# Reshaping a minibinder against a bacterial MaoC-like domain-containing protein

Target sequence: MSMNTLFEEIAVGQSASLSTALTQDILDAFVKVSGDCNPAHTDPSYAASTPLKAVVGHGIWTASIISRILGTRFPGPGTIYLGQTLKFKRPVYLGDEITGTVTVSQKDEKGKVWLETTVMNQKGETVLEGEAVILAPTRRYALPG

Starting binder: QNYAAMSYDELFRAYFQLKAEKNAIDAAMEAGEAGPNAEDDSSNLLDQMMYVLQLIGAAGAEMRRQQQ

Here is the predicted structure of the unmutated complex.
Amino acid sequence: MSMNTLFEEIAVGQSASLSTALTQDILDAFVKVSGDCNPAHTDPSYAASTPLKAVVGHGIWTASIISRILGTRFPGPGTIYLGQTLKFKRPVYLGDEITGTVTVSQKDEKGKVWLETTVMNQKGETVLEGEAVILAPTRRYALPG
Amino acid sequence: QNYAAMSYDELFRAYFQLKAEKNAIDAAMEAGEAGPNAEDDSSNLLDQMMYVLQLIGAAGAEMRRQQQ
Repeated sequence: MSMNTLFEEIAVGQSASLSTALTQDILDAFVKVSGDCNPAHTDPSYAASTPLKAVVGHGIWTASIISRILGTRFPGPGTIYLGQTLKFKRPVYLGDEITGTVTVSQKDEKGKVWLETTVMNQKGETVLEGEAVILAPTRRYALPG
Repeated sequence: QNYAAMSYDELFRAYFQLKAEKNAIDAAMEAGEAGPNAEDDSSNLLDQMMYVLQLIGAAGAEMRRQQQ
């Protein structure tokens, strides 16, 4: 049974990763949930006419893998997500696999943790980078399934 | 730079120096003022930052073992 990581157990340099794919179902769900129906995300003919040349995922959806890692893997449940900076480097296309990685860069003495956060596509290209700030867990919880 | 020979404190300073250099290059690129190598330089700095963080992790683990 896998457990979350408490503040005192977190070390600078500690890292965790997670991969997922941008499927049509995920894209459609994110349009519905966000309301972001820009035709770059929804209309293949329109998207083909843009400089990006094909339907692209939402940059904020790509960033959401960071939240998934922090909330469900490392540190896991009990984490409070305080802030996130983002620089979008490359588009994510339908069918791409993305891998998010969080790496602890700093801790204070009061429960705050800073993490370098990156997301790469299946070609090893960085699609976004940034920094997360969290309050680390203080109570033990099991990781969700 | 031989990061592997650095102490924990030296590595920490190196990480923040690399981050400051990357932020400056990134700001210059956003302003349209960067030189022709800026994208590659920024990417190399990120790689070095991640390597230094790995070394900080190893050095910290060694320090904790020596305290036991």

All structures and outcomes here came from computational prediction, and real binding may differ.

## The rim of the interface

In the first round, after Ala59Lys on its second helix, the binder likely bound tighter. Neither residue held a steady contact with the target. Elsewhere, binder Glu39 gained a salt bridge to target Lys89, but the contacts did not show how the substitution helped. This variant became the current lead.

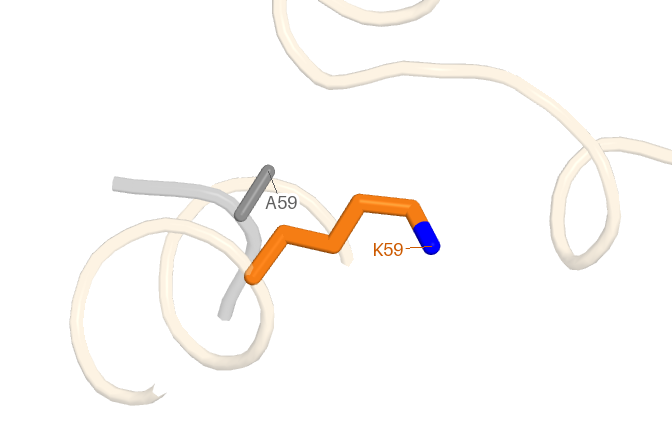
Ala59Lys, with the old side chain gray and the new one orange; target residues, blue in the close-ups, were too distant to draw here. The close-ups each come from a single predicted structure, whose polar contacts are dashed; the text counts only contacts that most of the models share.

With Asp26Glu + Gly57Asn, the binder was predicted to bind better still. On the first helix, Asp26 had rested against target Lys87, whereas the longer Glu26 formed a salt bridge with target Lys89. On the second, Gly57 had only grazed target Val12 and Gly13, whereas Asn57 hydrogen-bonded to the Val12 backbone and lay against Gly13. Either change could have helped, and both were carried forward.

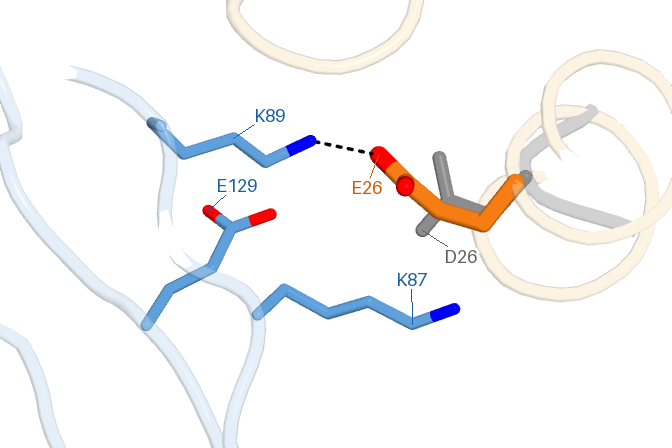
Asp26Glu with target Lys87, Lys89 and Glu129.

## The middle of the site and its neighboring loops

Carrying Lys19Gly + Leu53Tyr, the binder was probably far weaker than the current lead. The model could no longer place it reliably on the target. Binder Lys19 had formed salt bridges with target Glu116 and Glu131, and binder Leu53 had nestled against target Thr103 and Ser105. Glycine removed the charge and tyrosine added bulk, so either could have been responsible.

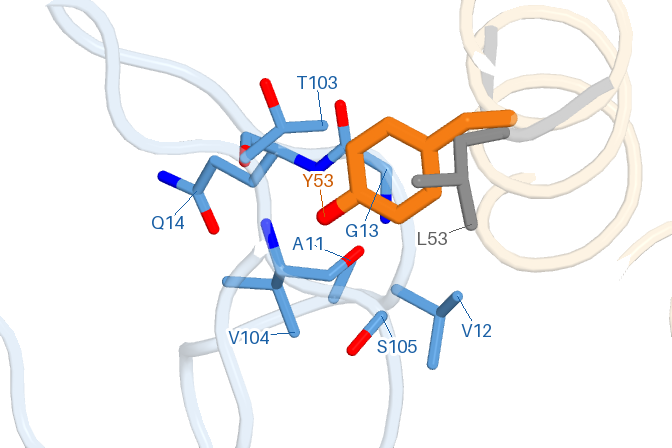
Leu53Tyr, overlaid on the earlier pose, with target residues including Val12, Thr103 and Ser105.

Glu39Gln presumably left binding on par with the current lead, and it was not kept. The second helix lost its salt bridge to target Lys89, which the neutral glutamine only brushed. That ion pair seemed to contribute little, as is common where water competes for the charges.

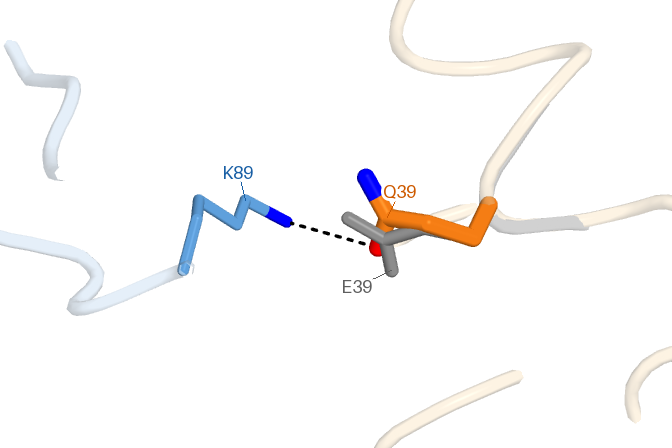
Glu39Gln with target Lys89.

After Phe12Arg, the binder likely held the target more tightly. The phenylalanine, on the first helix, had leaned on target Val12 and Gln106. Arginine kept the Val12 contact and added a hydrogen bond to the backbone of target Ser105, as suits a side chain with a nonpolar stem and a polar tip. This variant became the current lead.

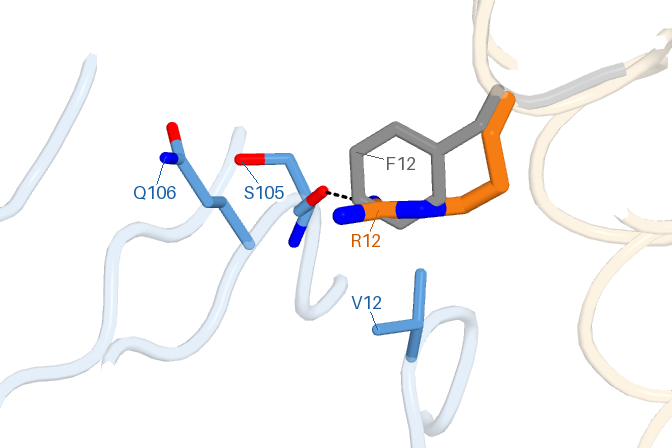
Phe12Arg with target Val12, Ser105 and Gln106.

With Leu53Ile, the binder was expected to bind far worse. Isoleucine still met target Ser105 but lost Thr103. Binder Arg12 also came away from target Val12, and binder Asn57 lost its hydrogen bond there. Leucine and isoleucine are isomers, so shape probably mattered: branching closer to the backbone may have changed how the helix sat.

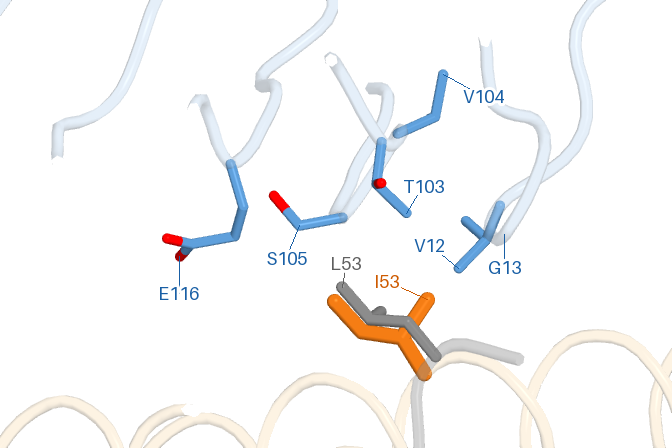
Leu53Ile with target residues including Val12, Thr103, Ser105 and Glu116.

Carrying Lys19Asp, the binder was probably much weaker than the current lead. No dependable bound arrangement emerged. A short, negative side chain had replaced the positive partner of target Glu116 and Glu131, presumably turning attraction into repulsion. Because it was made alone, this substitution showed how sensitive position 19 was.

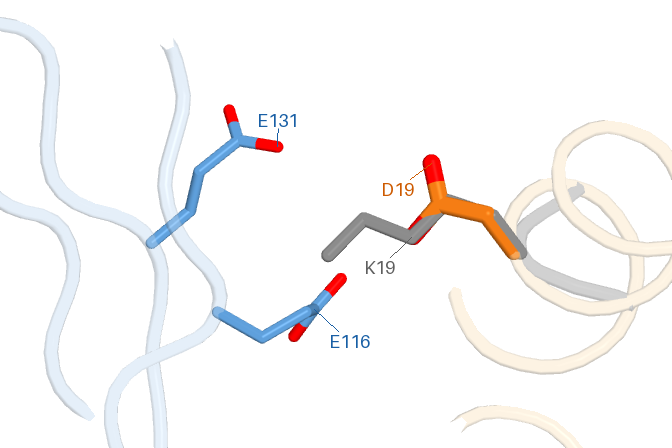
Lys19Asp, overlaid on the earlier pose, with target Glu116 and Glu131.

For binding, Tyr8Met + Lys19Phe presumably made the design far inferior to the current lead. Its position on the target again became uncertain. Binder Tyr8 had only skimmed target Val12, so the likelier cause was position 19, where a nonpolar ring could not supply the salt bridges of lysine.

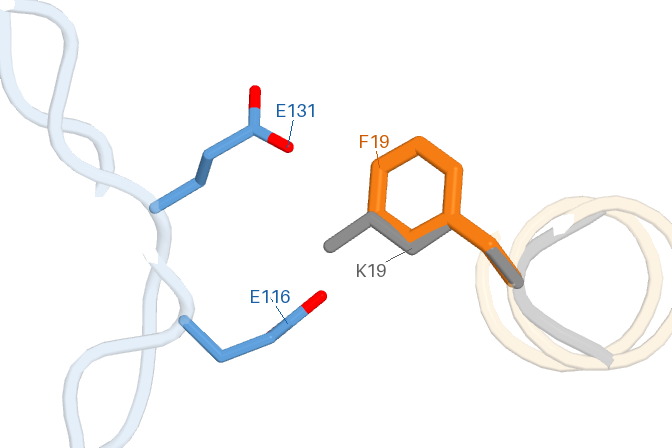
Lys19Phe, overlaid on the earlier pose, with target Glu116 and Glu131.

After Tyr8Ala + Leu46Val, the binder likely bound much more loosely. Ala8 had no lasting contact. On the second helix, Leu46 had sat against target Thr118 and Glu129, while the shorter valine scarcely reached Glu129. Binder Arg12 also lost target Val12, and binder Glu39 its salt bridge. Poorer packing at 46 was a plausible cause, but the loss of Tyr8 could have contributed.

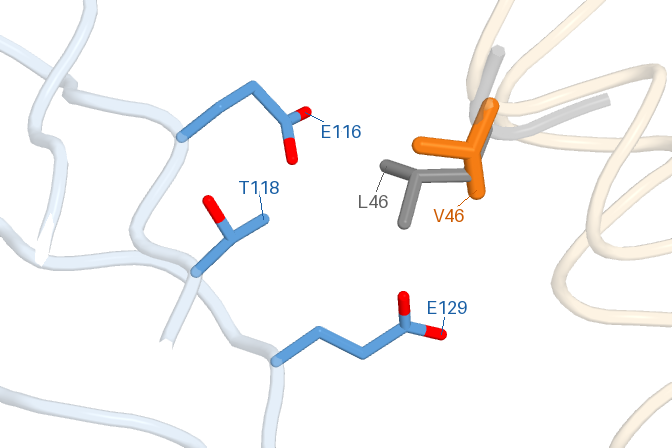
Leu46Val with target Glu116, Thr118 and Glu129.

## Across from the target's lysines and glutamates

With Phe16Thr + Glu26Asp, the binder was predicted to bind about equally well, and the current lead stayed. Thr16 gave up the contact that the phenylalanine had made with target Gln106. Asp26 paired with target Lys87 instead of Lys89, while binder Glu30 lost its own bridge to Lys87. The ring at 16 appeared dispensable, at least in this combination.

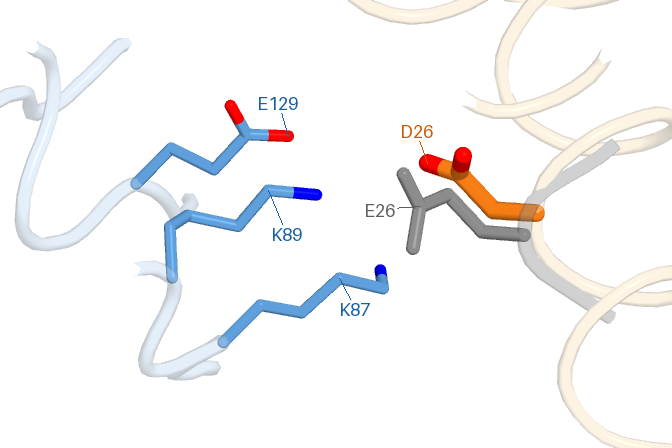
Glu26Asp with target Lys87, Lys89 and Glu129.

Carrying Lys19Phe + Leu53Asp, the binder was probably far weaker than the current lead. The model found no convincing way to dock it. The salt bridges from position 19 were again impossible, and an acid replaced the leucine against target Thr103 and Ser105, where burying a charge would be costly. The separate effects could not be resolved.

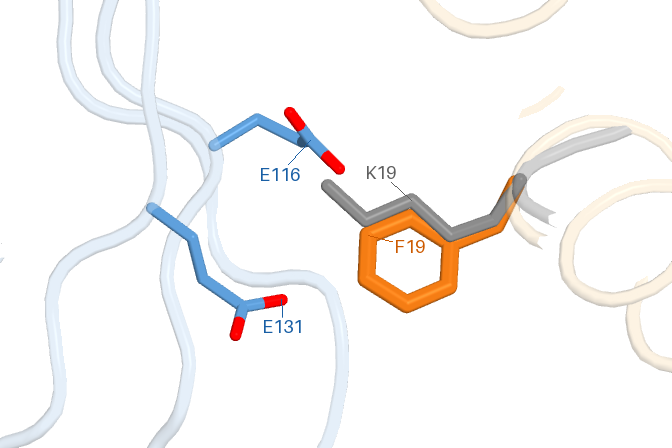
Lys19Phe, overlaid on the earlier pose, with target Glu116 and Glu131.

Lys22Tyr presumably made the design an inferior binder to the current lead. On the first helix, Lys22 had formed a salt bridge with target Glu129, despite lying near the similarly charged target Lys89. Tyrosine touched and hydrogen-bonded to Glu129, but binder Leu46 lost target Thr118 and binder Glu39 lost Lys89. A neutral hydrogen bond apparently did not make up for the ion pair.

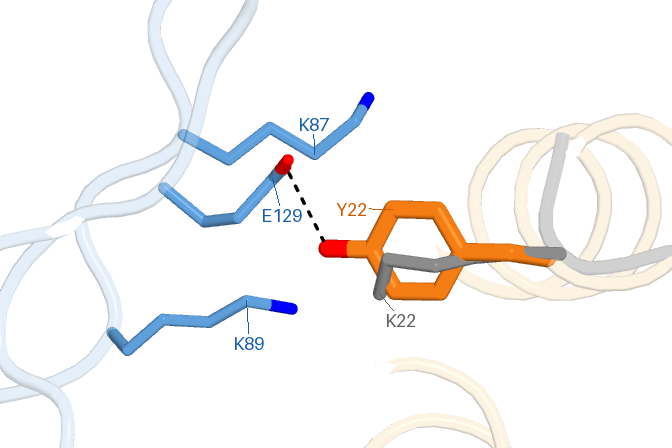
Lys22Tyr with target Lys87, Lys89 and Glu129.

After Arg12Lys + Lys19Glu, the binder likely bound far more loosely. It had no trustworthy placement on the target. Position 12 kept its charge, whereas position 19 would have presented an acid to target Glu116 and Glu131. Given the aspartate result, that reversal was the probable cause, and Lys12 could not be judged separately.

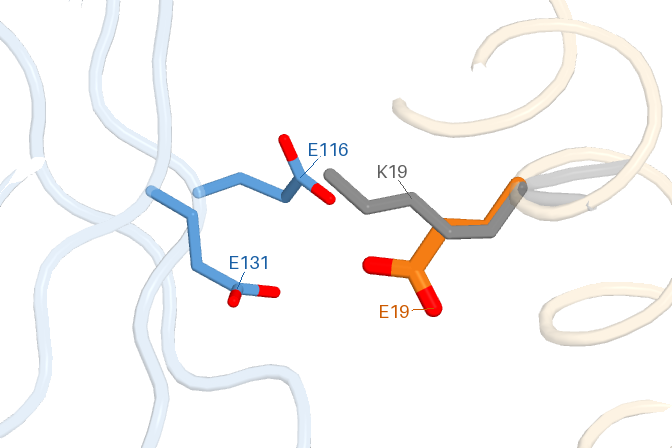
Lys19Glu, overlaid on the earlier pose, with target Glu116 and Glu131.

With Glu26Asp alone, the binder was expected to bind about as well as the current lead, which was retained. The salt bridge again moved from target Lys89 to Lys87, and either acid lay near the negative target Glu129. Their equivalence suggested that the earlier gain from Asp26Glu + Gly57Asn owed more to Asn57, although that substitution was never tested alone.

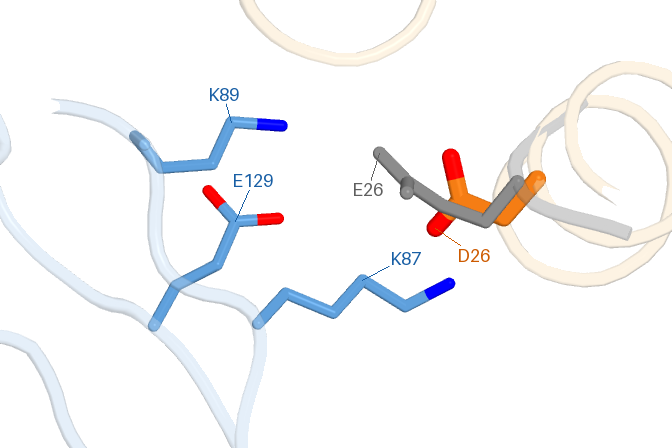
Glu26Asp with target Lys87, Lys89 and Glu129.

## Along the binder's first helix

Carrying Phe16Asn + Lys19Arg, the binder was probably weaker than the current lead. Asn16 made no consistent contact. Arg19 only grazed target Gln106, Glu116 and Glu131, without the salt bridges of lysine. Since threonine had been tolerated at 16, arginine was the likelier cause. Keeping the positive charge may have softened the loss, but its geometry seemed to matter too.

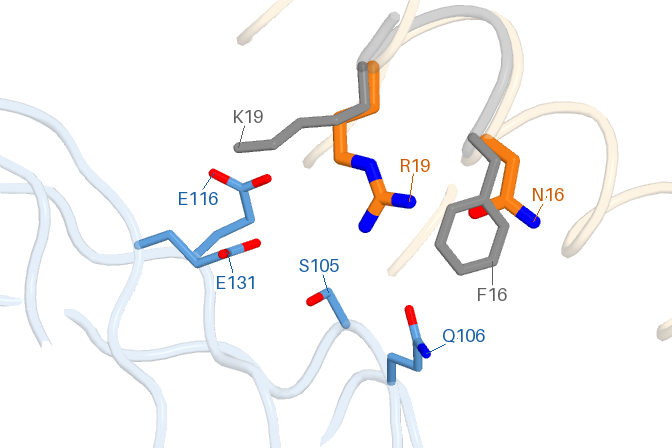
Phe16Asn + Lys19Arg with target Ser105, Gln106, Glu116 and Glu131.

Glu30Gln presumably left binding level with the current lead, and it was not adopted. Position 30 lost its salt bridge to target Lys87, and binder Glu26 lost its bridge to Lys89. Meanwhile, binder Glu39 paired with Lys87 and binder Ser43 hydrogen-bonded to Lys89. These target lysines seemed able to trade partners at little cost.

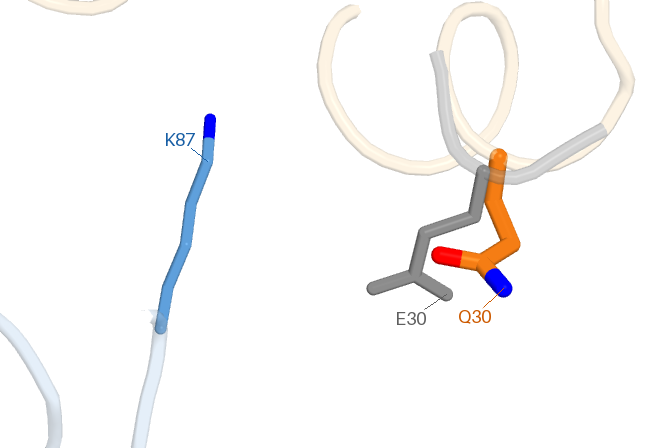
Glu30Gln with target Lys87.

After Arg12Met, the binder likely bound much as before, so arginine stayed. Methionine made only glancing contact with target Val12 and Ser105 and lacked the backbone hydrogen bond. That bond was therefore probably not the whole reason arginine had beaten phenylalanine. A long, flexible side chain may simply have fitted better than a ring.

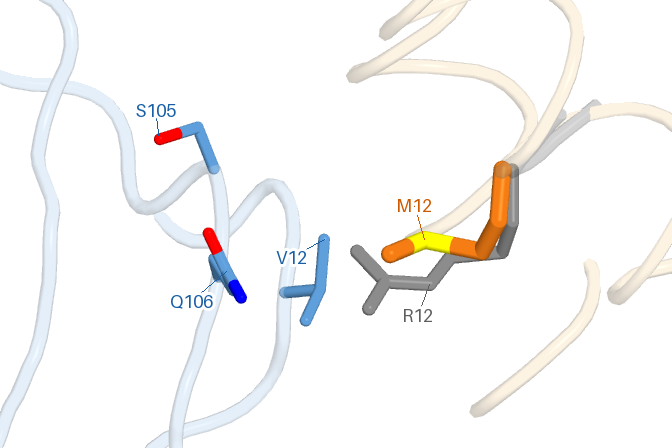
Arg12Met with target Val12, Ser105 and Gln106.

With Tyr15Gln, the binder was predicted to bind worse. The tyrosine had lain across target Ser105 and Glu116 and hydrogen-bonded to Glu116. Glutamine offered only a hydrogen bond to the Ser105 backbone, which apparently could not replace a broad ring with a well-placed hydroxyl.

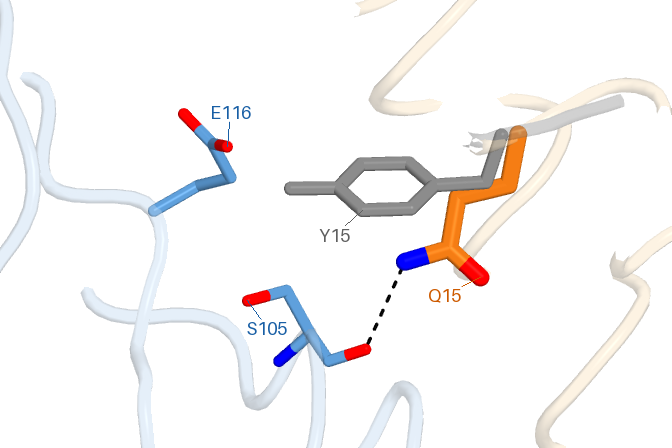
Tyr15Gln with target Ser105 and Glu116.

Carrying Phe16Trp + Lys22Met, the binder was probably much weaker than the current lead. Neither new side chain kept a steady hold, so the contact with target Gln106 and the salt bridge to target Glu129 disappeared. Binder Leu53 newly touched target Glu116. The result agreed with a need for charge at 22, though the bulky tryptophan may have added to the loss.

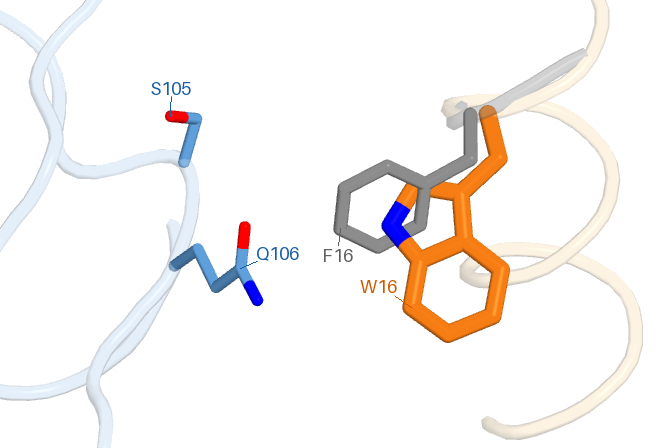
Phe16Trp with target Ser105 and Gln106.

## What this target wants from a binder

The best design carried Phe12Arg + Asp26Glu + Gly57Asn + Ala59Lys. It was predicted to bind far better than the starting binder, with a confidently modelled interface.

Final binder: QNYAAMSYDELRRAYFQLKAEKNAIEAAMEAGEAGPNAEDDSSNLLDQMMYVLQLINAKGAEMRRQQQ

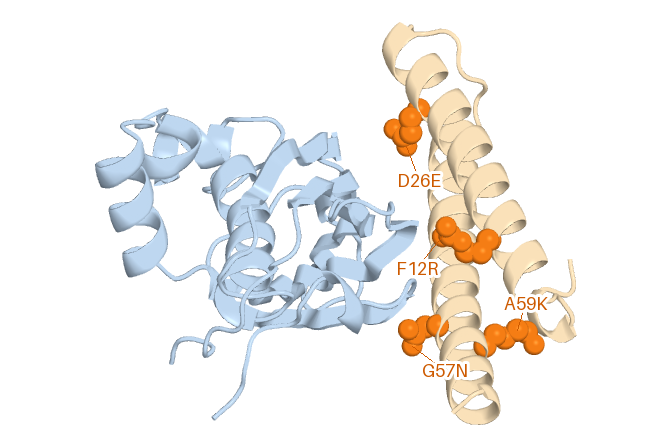
The final complex, with the target pale blue, the binder pale orange and the side chains that differ from the start as orange spheres.

The predictions favored lysines facing the acids on the target's strands: binder Lys19 against Glu116 and Glu131, and binder Lys22 against Glu129. Every variant that replaced either ranked lower. Around these, they favored binder Tyr15 over target Ser105 and Glu116, binder Leu53 against Thr103 and Ser105, and, less certainly, binder Leu46 against Thr118 and Glu129.

Near the target's Val12 loop, they favored a long, flexible side chain at binder position 12 and probably asparagine at 57 to reach the target backbone. Binder Lys59 was favored for no visible reason. Position 26 accepted either acid, 30 or 39 could become glutamine, and 16 tolerated threonine.

Above all, the predictions argued against an acidic or uncharged residue at binder position 19, and also against losing the charge at 22 or the ring at 15. Even conservative substitutions called for caution, since isoleucine in place of Leu53 brought a large drop in predicted binding.